# Editing a nanobody against a RelE/StbE family toxin

The target is a bacterial addiction module toxin of the RelE/StbE family.

Target sequence: MKVSITKTSKKSLEKLDNTIQKRILDFLSDLETLENPRIKGKSLKGELKEYWRYRVGDYRILSKIIDNELIILVIDIGHRKNIYNN

Starting nanobody, numbered sequentially along the chain: QVQLVESGGGLVQPGGSLRLSCAASGFTSKYDAINWVRQPPGKGLEWVSDILMKGHIFTYADSVEGRFTIIRDNDKKMVYLQMTSLKTEDTAVYYCARGNWLQFPRLISGNFDYEGQGTQVTVSS

The two are predicted to dock like this:
Amino acid sequence: MKVSITKTSKKSLEKLDNTIQKRILDFLSDLETLENPRIKGKSLKGELKEYWRYRVGDYRILSKIIDNELIILVIDIGHRKNIYNN
Amino acid sequence: QVQLVESGGGLVQPGGSLRLSCAASGFTSKYDAINWVRQPPGKGLEWVSDILMKGHIFTYADSVEGRFTIIRDNDKKMVYLQMTSLKTEDTAVYYCARGNWLQFPRLISGNFDYEGQGTQVTVSS
Repeated sequence: MKVSITKTSKKSLEKLDNTIQKRILDFLSDLETLENPRIKGKSLKGELKEYWRYRVGDYRILSKIIDNELIILVIDIGHRKNIYNN
Repeated sequence: QVQLVESGGGLVQPGGSLRLSCAASGFTSKYDAINWVRQPPGKGLEWVSDILMKGHIFTYADSVEGRFTIIRDNDKKMVYLQMTSLKTEDTAVYYCARGNWLQFPRLISGNFDYEGQGTQVTVSS
């Protein structure tokens, strides 16, 4: 699958320290190679259960997996304390 | 040395399609990216899309999302911009520009590193 990052998420990524940027980009590059990218993350609960969440260090990556287009759409990147509780 | 050469522009009617090409060589970092930027007549540069040279991680401007597709072919060392559902406001000179996703802040600063003459896209009935 391919990874699309929203403009908002890219701006968030650009603000992070270079070390965490590298870790997130490398994680996303590895994720696109998987047959089922869901295995590396978890669905959210409640109203957001159609969204998939990934973790890289202290950061959460919120995505939507669009199977008919073979795209993983990254819609948010943020610090785990500020973005979602699980 | 990074070298960027654009081609594929032309005259099309609204609703039409074009595919722009960027021959892209000389990249040394896996975090390097190719950007498409455009300059409409009498206006400044507008960022359109980018793609990371490692993998297929990409982003679009809101104005082109759903209509344009950025494509990378590593074997041919090419990046393409497949444009569909073209509108008169897409009329511009299109440039491919180098960037790096680790060097802050490309989208925020608006500074783009391009060297070519660009390729003219004209959408007119």

Every structure and binding outcome here comes from computation rather than measurement.

## I57L

Problem: Binder Ile57, in CDR2, rests against the target's strand residues Val3 and Ile5 and helical Leu28 and Ser29. Does I57L send predicted binding up, down or nowhere?

Solution: Down. The mutant has no reliably modelled placement. Leucine is equally large but branches differently, so shape probably matters here. The starting design remains the running best.

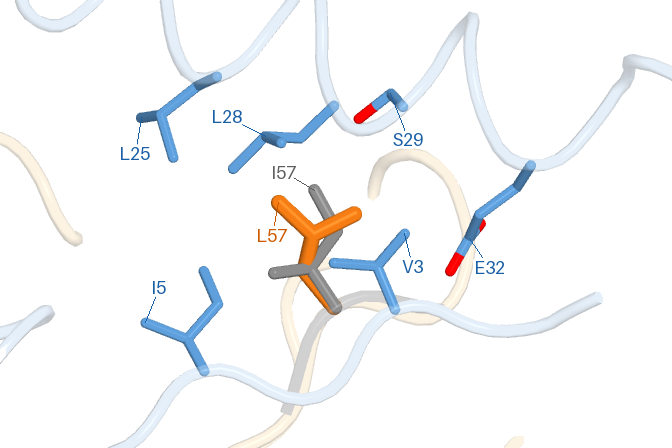
I57L near target Val3, Ile5, Leu28 and Ser29, with the old side chain gray, the new one orange and target residues blue. In every panel, a dashed line is a polar contact in that particular model; the description keeps to bonds found in a majority of the models.

## L52F

Problem: Binder Leu52 only grazes the target's helical Leu25. Does L52F gain or lose predicted affinity?

Solution: Neither, so Leu52 stays. Phenylalanine settles against target Leu25, but binder His56 loses its backbone hydrogen bond with target Val3. The two changes may cancel.

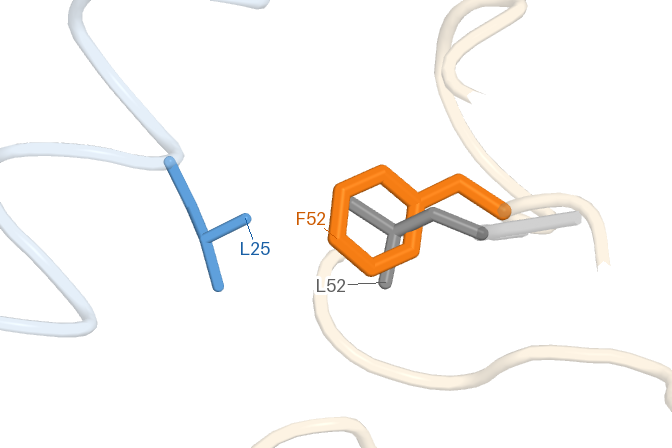
L52F beside target Leu25.

## I34V

Problem: Binder Ile34, at the end of CDR1, makes no lasting contact with the target. Is I34V an upgrade?

Solution: Yes, a predicted upgrade, and it joins the running best. Valine, one carbon smaller, makes no lasting contact either, so the contacts do not explain the gain.

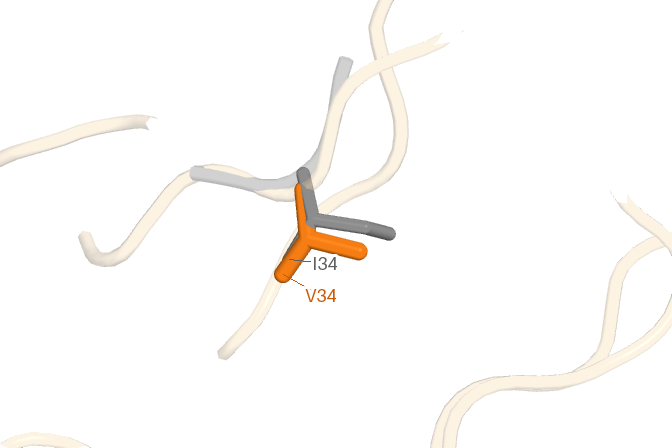
I34V, with no target residue near enough to draw.

## T59L

Problem: Binder Thr59 lies against target Ile5 and Lys10 and hydrogen-bonds to the Ile5 backbone. Can T59L be regarded as beneficial?

Solution: No, it is predicted to be highly detrimental, and Thr59 stays. No convincing complex emerges. Leucine is larger and lacks a hydroxyl, probably a poor match for this spot beside the target's backbone.

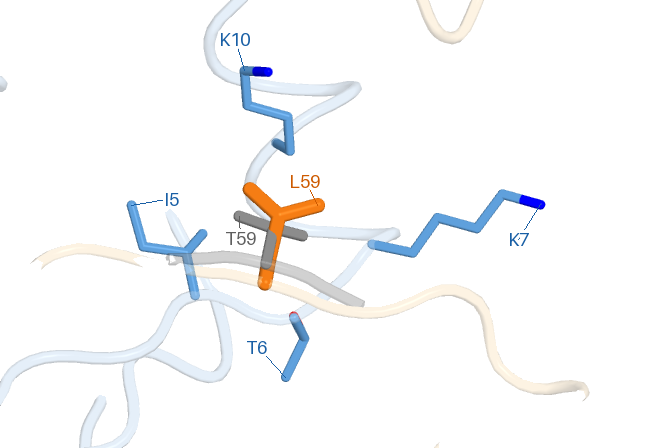
T59L near target Ile5, Thr6, Lys7 and Lys10.

## I57V/L102Q

Problem: Binder Ile57 touches target Val3, Ile5 and Leu28, while Leu102, in CDR3, leans on target Gln21 and Lys22. Up, down or flat: where does I57V/L102Q take predicted binding?

Solution: Far down, and neither edit is kept. The binder's placement becomes uncertain. Both edits reduce nonpolar surface, a plausible cause, though this mutant cannot separate their effects.

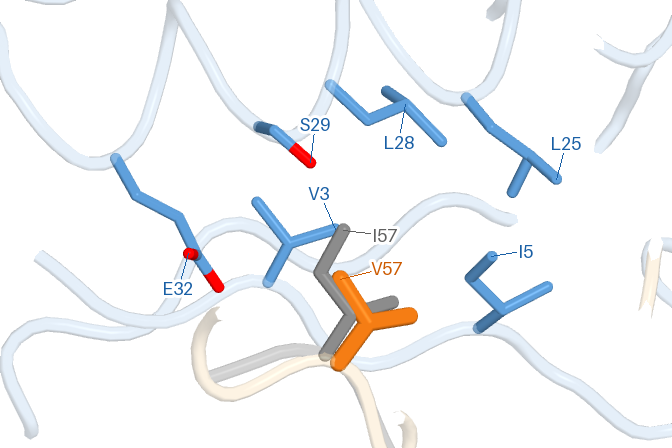
I57V near target Val3, Ile5 and Leu28.

## I57V/R106K

Problem: Binder Ile57 has those same partners, and binder Arg106 sits near the like charge of target Lys10. Does I57V/R106K gain or lose affinity?

Solution: It loses predicted affinity and is dropped. Val57 keeps target Val3 and Ile5 but misses Leu28, while Lys106 brushes target Glu14. Valine's shorter reach may be responsible. The steeper fall with I57V/L102Q hints that L102Q carries its own cost, though neither mutant isolates an edit.

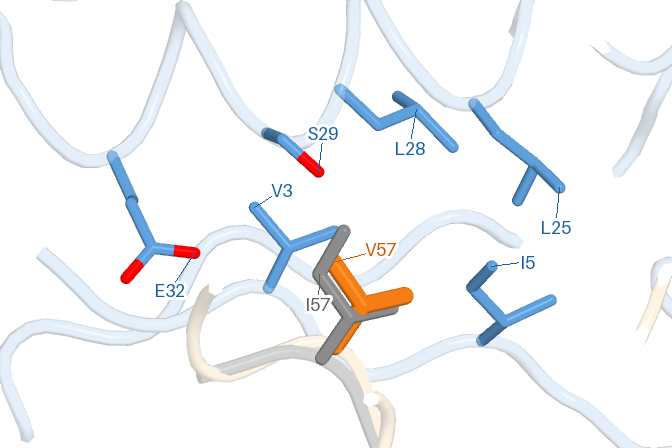
I57V among target Val3, Ile5, Leu25 and Leu28.

## Y31M

Problem: Binder Tyr31, in CDR1, covers Lys22 and Leu25 on a target helix and hydrogen-bonds to its Asp26. Is Y31M an upgrade?

Solution: No, a large predicted downgrade, so Tyr31 stays. The modelled arrangement is unreliable. Flexible methionine offers neither a flat ring nor a hydroxyl, and probably fits this helix surface less well.

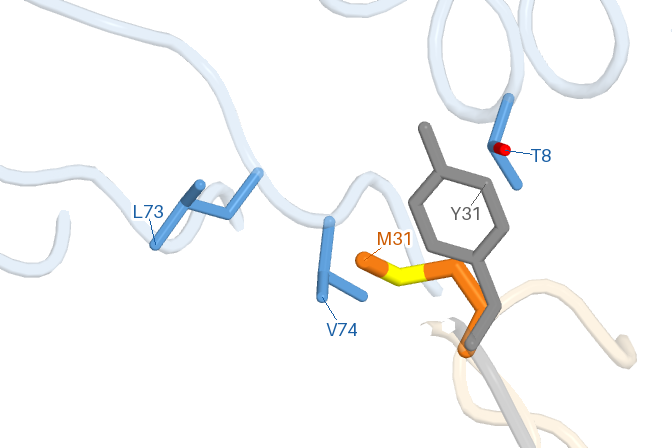
Y31M, with the old binder laid onto the new pose and target Thr8, Leu73 and Val74 drawn.

## W101F/L107Q

Problem: In the binder's CDR3, Trp101 nestles among target Ile5, Lys10, Leu13 and Leu25, and Leu107 touches target Lys10 and Glu14. Is W101F/L107Q beneficial for engaging the target?

Solution: Yes, it is predicted to be, and both edits enter the running best. Phe101 keeps all of tryptophan's partners except Leu13, and Gln107 makes no persistent contact. Binder Leu52 and Leu102 now press on target Leu25, and binder Phe104 on target Lys10, although binder Tyr31 loses its hydrogen bond to target Asp26. A smaller ring may let its neighbours close in, but the credit belongs to the pair.

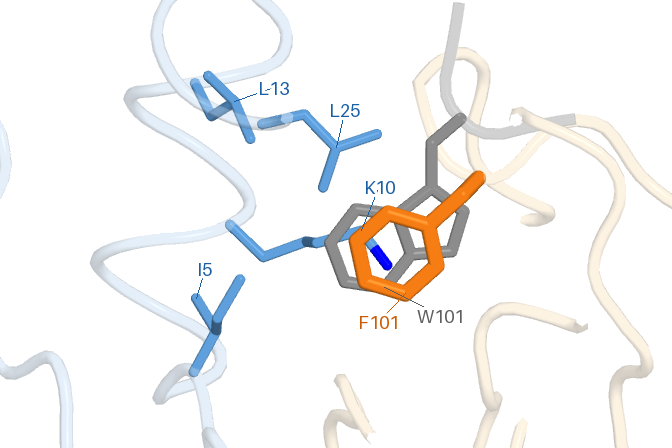
W101F among target Ile5, Lys10, Leu13 and Leu25.

## L52N/L102I

Problem: Binder Leu52 and Leu102 both meet target Leu25, and Leu102 also reaches target Gln21 and Lys22. With L52N/L102I, is predicted binding up, down or flat?

Solution: Sharply down, and both leucines stay. No dependable placement is found. Polar asparagine may spoil the hydrophobic patch, isoleucine's branching may fit badly, or both.

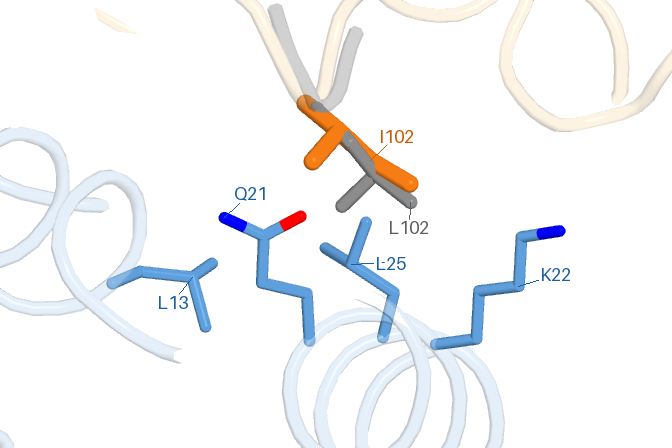
L102I near target Leu13, Gln21, Lys22 and Leu25.

## I57Q/T59L

Problem: Binder Ile57 contacts target Val3, Ile5, Leu28 and Ser29, while binder Thr59 now touches only target Lys10. Does I57Q/T59L gain or lose affinity?

Solution: It loses heavily in the prediction and is discarded. The complex cannot be modelled with confidence. An amide likely suits the nonpolar site at 57 poorly, but T59L is damaging alone and could account for the loss.

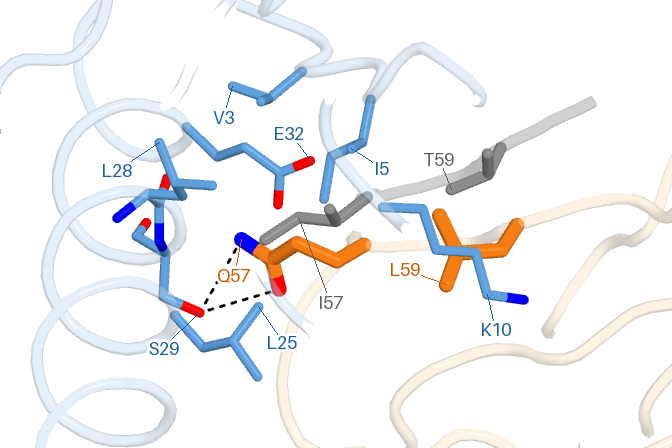
I57Q/T59L near target Val3, Ile5, Lys10 and Leu28.

## F104G

Problem: Binder Phe104, in CDR3, lies across the target's helical Lys10 and Glu14. Is F104G an upgrade?

Solution: Yes, a computed upgrade, and it is carried forward. Gly104 merely skims target Glu14, so added contact is not the reason. Perhaps removing a bulky ring from this charged surface lets the loop settle more comfortably.

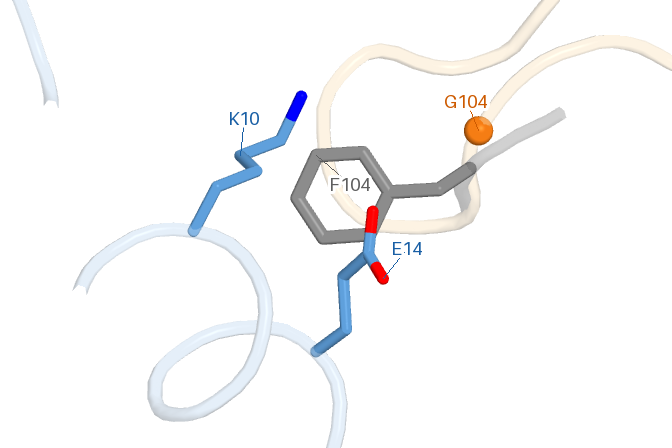
F104G beside target Lys10 and Glu14.

## L52M/G55S

Problem: Binder Leu52 rests on target Leu25, and binder Gly55 hardly reaches target Glu32. Can L52M/G55S be called beneficial?

Solution: No, it is predicted to be inconsequential and is not kept. Met52 retains target Leu25, and Ser55 hydrogen-bonds to target Ser29. Binder Tyr31 and Thr59 regain hydrogen bonds to target Asp26 and Ile5, while binder Leu102 leaves target Lys22. The new bonds may do little more than replace bonds to water.

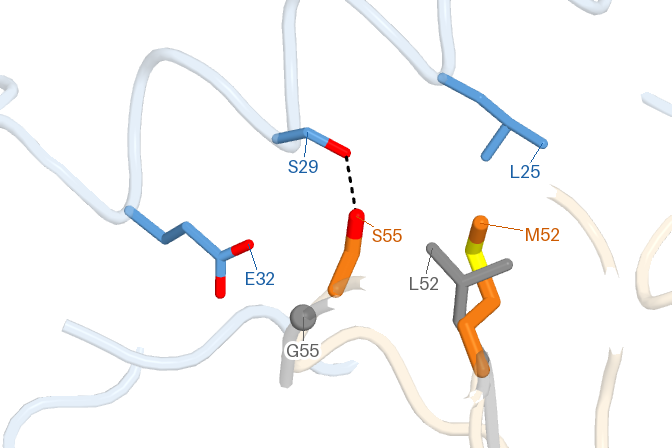
L52M/G55S near target Leu25, Ser29 and Glu32.

## F58T/G104I

Problem: Binder Phe58 pairs its backbone with target Val3 and Ile5 and covers target Lys2, Val3 and Ser4. Binder Gly104 grazes target Glu14. Does F58T/G104I move predicted binding up, down or not at all?

Solution: Down, so the running best stands. Thr58 keeps the pairing and hydrogen-bonds to target Ser4, while Ile104 touches target Glu14 and bonds to it through the backbone. Other hydrogen bonds form, but binder Leu52 leaves target Leu25 and binder His56 loses its backbone bond with target Val3. Lost ring packing or added bulk at 104 could outweigh the gains.

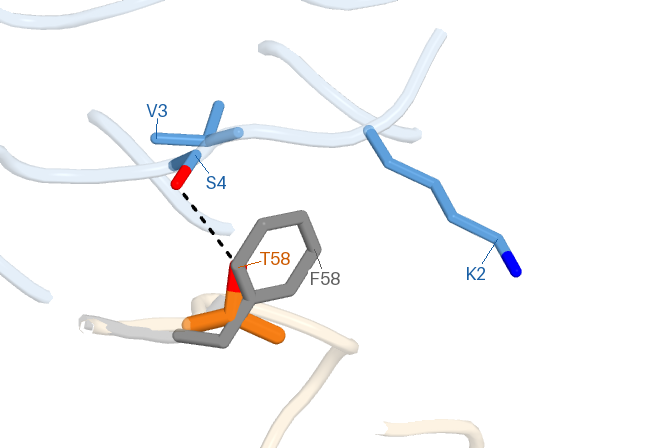
F58T beside target Lys2, Val3 and Ser4.

## Y31W/F58Q

Problem: Binder Tyr31 sits against target Lys22 and Leu25, while binder Phe58 runs along the target strand from Lys2 to Ile5. Does Y31W/F58Q gain or lose affinity?

Solution: Predicted affinity falls steeply, and neither edit survives. No trustworthy pose results. Tryptophan may crowd the helix, and glutamine may cover the strand poorly, but their shares are unknown.

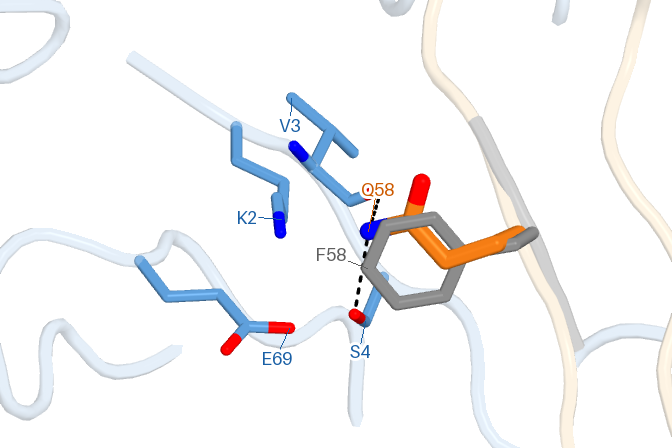
F58Q near target Lys2, Val3, Ser4 and Glu69.

## Q103G

Problem: Binder Gln103, in CDR3, makes only glancing contact with target Glu14. Is Q103G an upgrade?

Solution: No, a predicted downgrade, so Gln103 stays. Gly103 brushes target Glu14 and Gln21. Binder Tyr31 and Thr59 recover their hydrogen bonds, and binder Leu102 loses target Lys22. Those same shifts accompany the neutral L52M/G55S, so they explain little. Consecutive glycines may leave the loop too flexible.

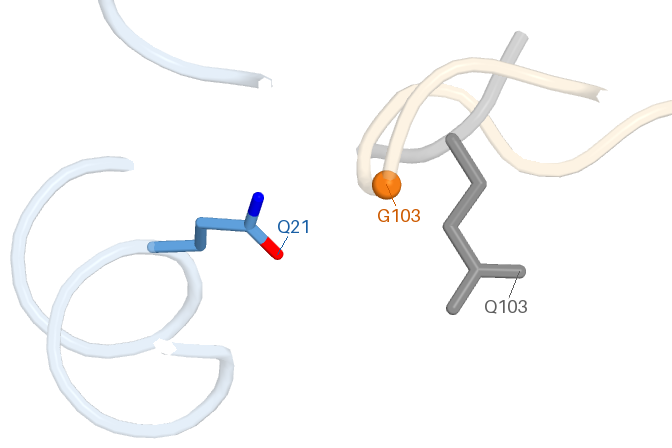
Q103G beside target Gln21.

## G104I

Problem: Binder Gly104 just reaches target Glu14. Is G104I, on its own, beneficial for engagement?

Solution: No, it is computed to be strongly detrimental, and Gly104 stays. Ile104 lies against target Lys10 and Glu14 and makes a backbone hydrogen bond to the latter. Since glycine beats both isoleucine and phenylalanine, small size or backbone freedom seems to matter more here than contact. This edit could also explain the loss with F58T/G104I.

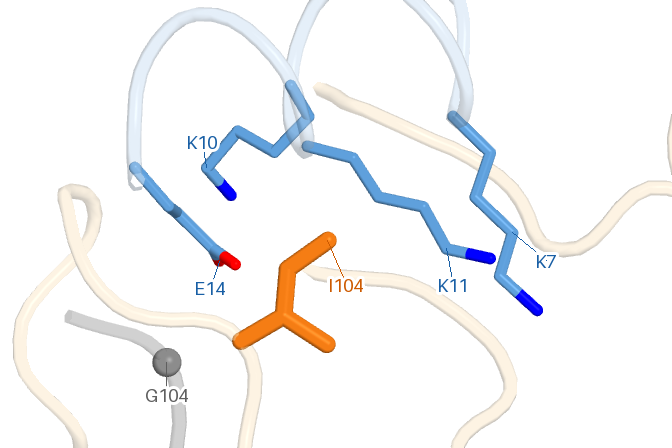
G104I near target Lys7, Lys10, Lys11 and Glu14.

## P105E

Problem: Binder Pro105, in CDR3, has no stable partner on the target. Is predicted binding up, down or flat with P105E?

Solution: Flat, and Pro105 remains. Glu105 forms a salt bridge with target Lys7, while binder Leu102 loses a contact with target Leu13. The bridge may only repay the lost packing and the cost of shedding water.

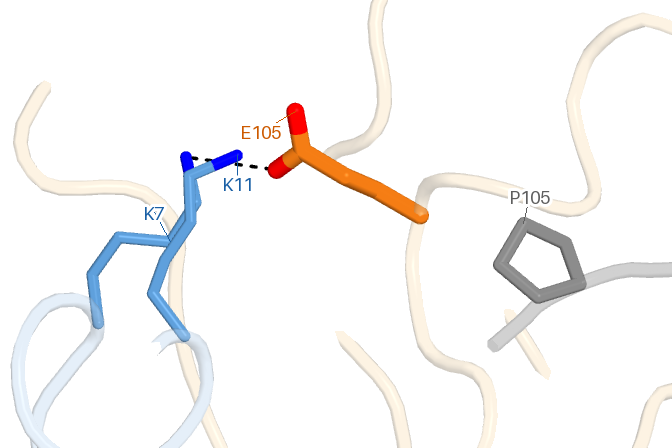
P105E near target Lys7 and Lys11, with the old binder laid onto the new pose.

## K30N/T59L

Problem: Binder Lys30, in CDR1, forms a salt bridge with target Asp26, and binder Thr59 touches target Lys10. Does K30N/T59L gain or lose affinity?

Solution: It is expected to lose a great deal and is dropped. The binder finds no convincing position. Asparagine cannot form the salt bridge, but T59L alone could explain the fall, so the value of Lys30 remains unsettled.

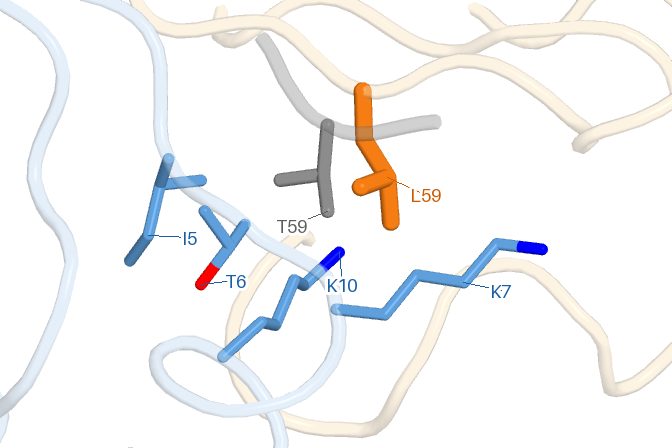
T59L beside target Ile5, Thr6, Lys7 and Lys10.

## G55Y/H56Y

Problem: In the binder's CDR2, Gly55 skims target Glu32. Neighbouring His56 touches target Lys2, pairs its backbone with target Val3 and hydrogen-bonds to Glu32. Is G55Y/H56Y an upgrade?

Solution: Yes, a predicted upgrade, and it becomes the running best. Tyr55 rests on target Ser29. Tyr56 lies against target Lys2 and Glu32, keeping the backbone bonds but not histidine's side-chain bond. Binder Ile57 and Phe58 give up target Ser29 and Lys2, respectively. The rings may cover this region more fully, though neither is tested alone.

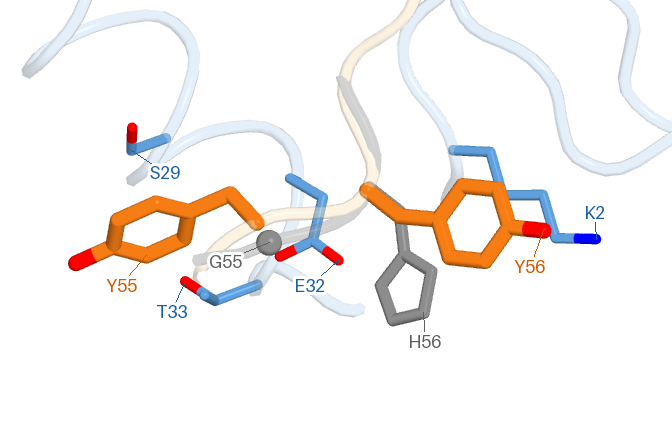
G55Y/H56Y near target Lys2, Ser29, Glu32 and Thr33.

## I34V/G55Y/H56Y/W101F/F104G/L107Q

The best design overall carries these six edits. It is predicted to bind far better than the start, with a confidently modelled interface.

Final sequence: QVQLVESGGGLVQPGGSLRLSCAASGFTSKYDAVNWVRQPPGKGLEWVSDILMKYYIFTYADSVEGRFTIIRDNDKKMVYLQMTSLKTEDTAVYYCARGNFLQGPRQISGNFDYEGQGTQVTVSS

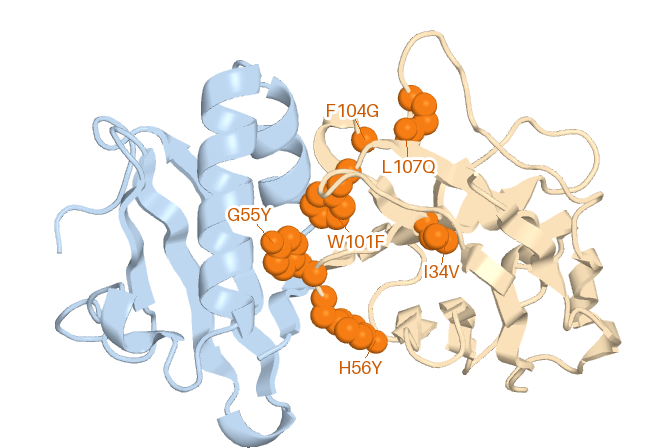
The final complex, with the target pale blue, the binder pale orange and side chains that differ from the start as orange spheres.

What does this target want? The predictions favor a binder whose backbone at 56 and 58 pairs with the target strand at Val3 and Ile5. Along that stretch they favor isoleucine at 57, reaching target Leu28, small threonine at 59, and tyrosines together at 55 and 56.

Around target Leu25, they favor aromatic and aliphatic cover from binder Tyr31, Leu52, Phe101 and Leu102, with Phe101 tested only alongside Gln107. Position 52 appears to tolerate other nonpolar side chains. Binder Lys30 and Asp50 keep salt bridges to target Asp26 and Lys10, though neither is tested in isolation. Glycine is favored at 104, and valine at 34 for reasons the contacts do not reveal.

The predictions argue against leucine at 57 or 59, methionine at 31, glycine at 103 and bulky nonpolar side chains at 104. Extra hydrogen bonds or a new salt bridge do not by themselves promise better predicted binding.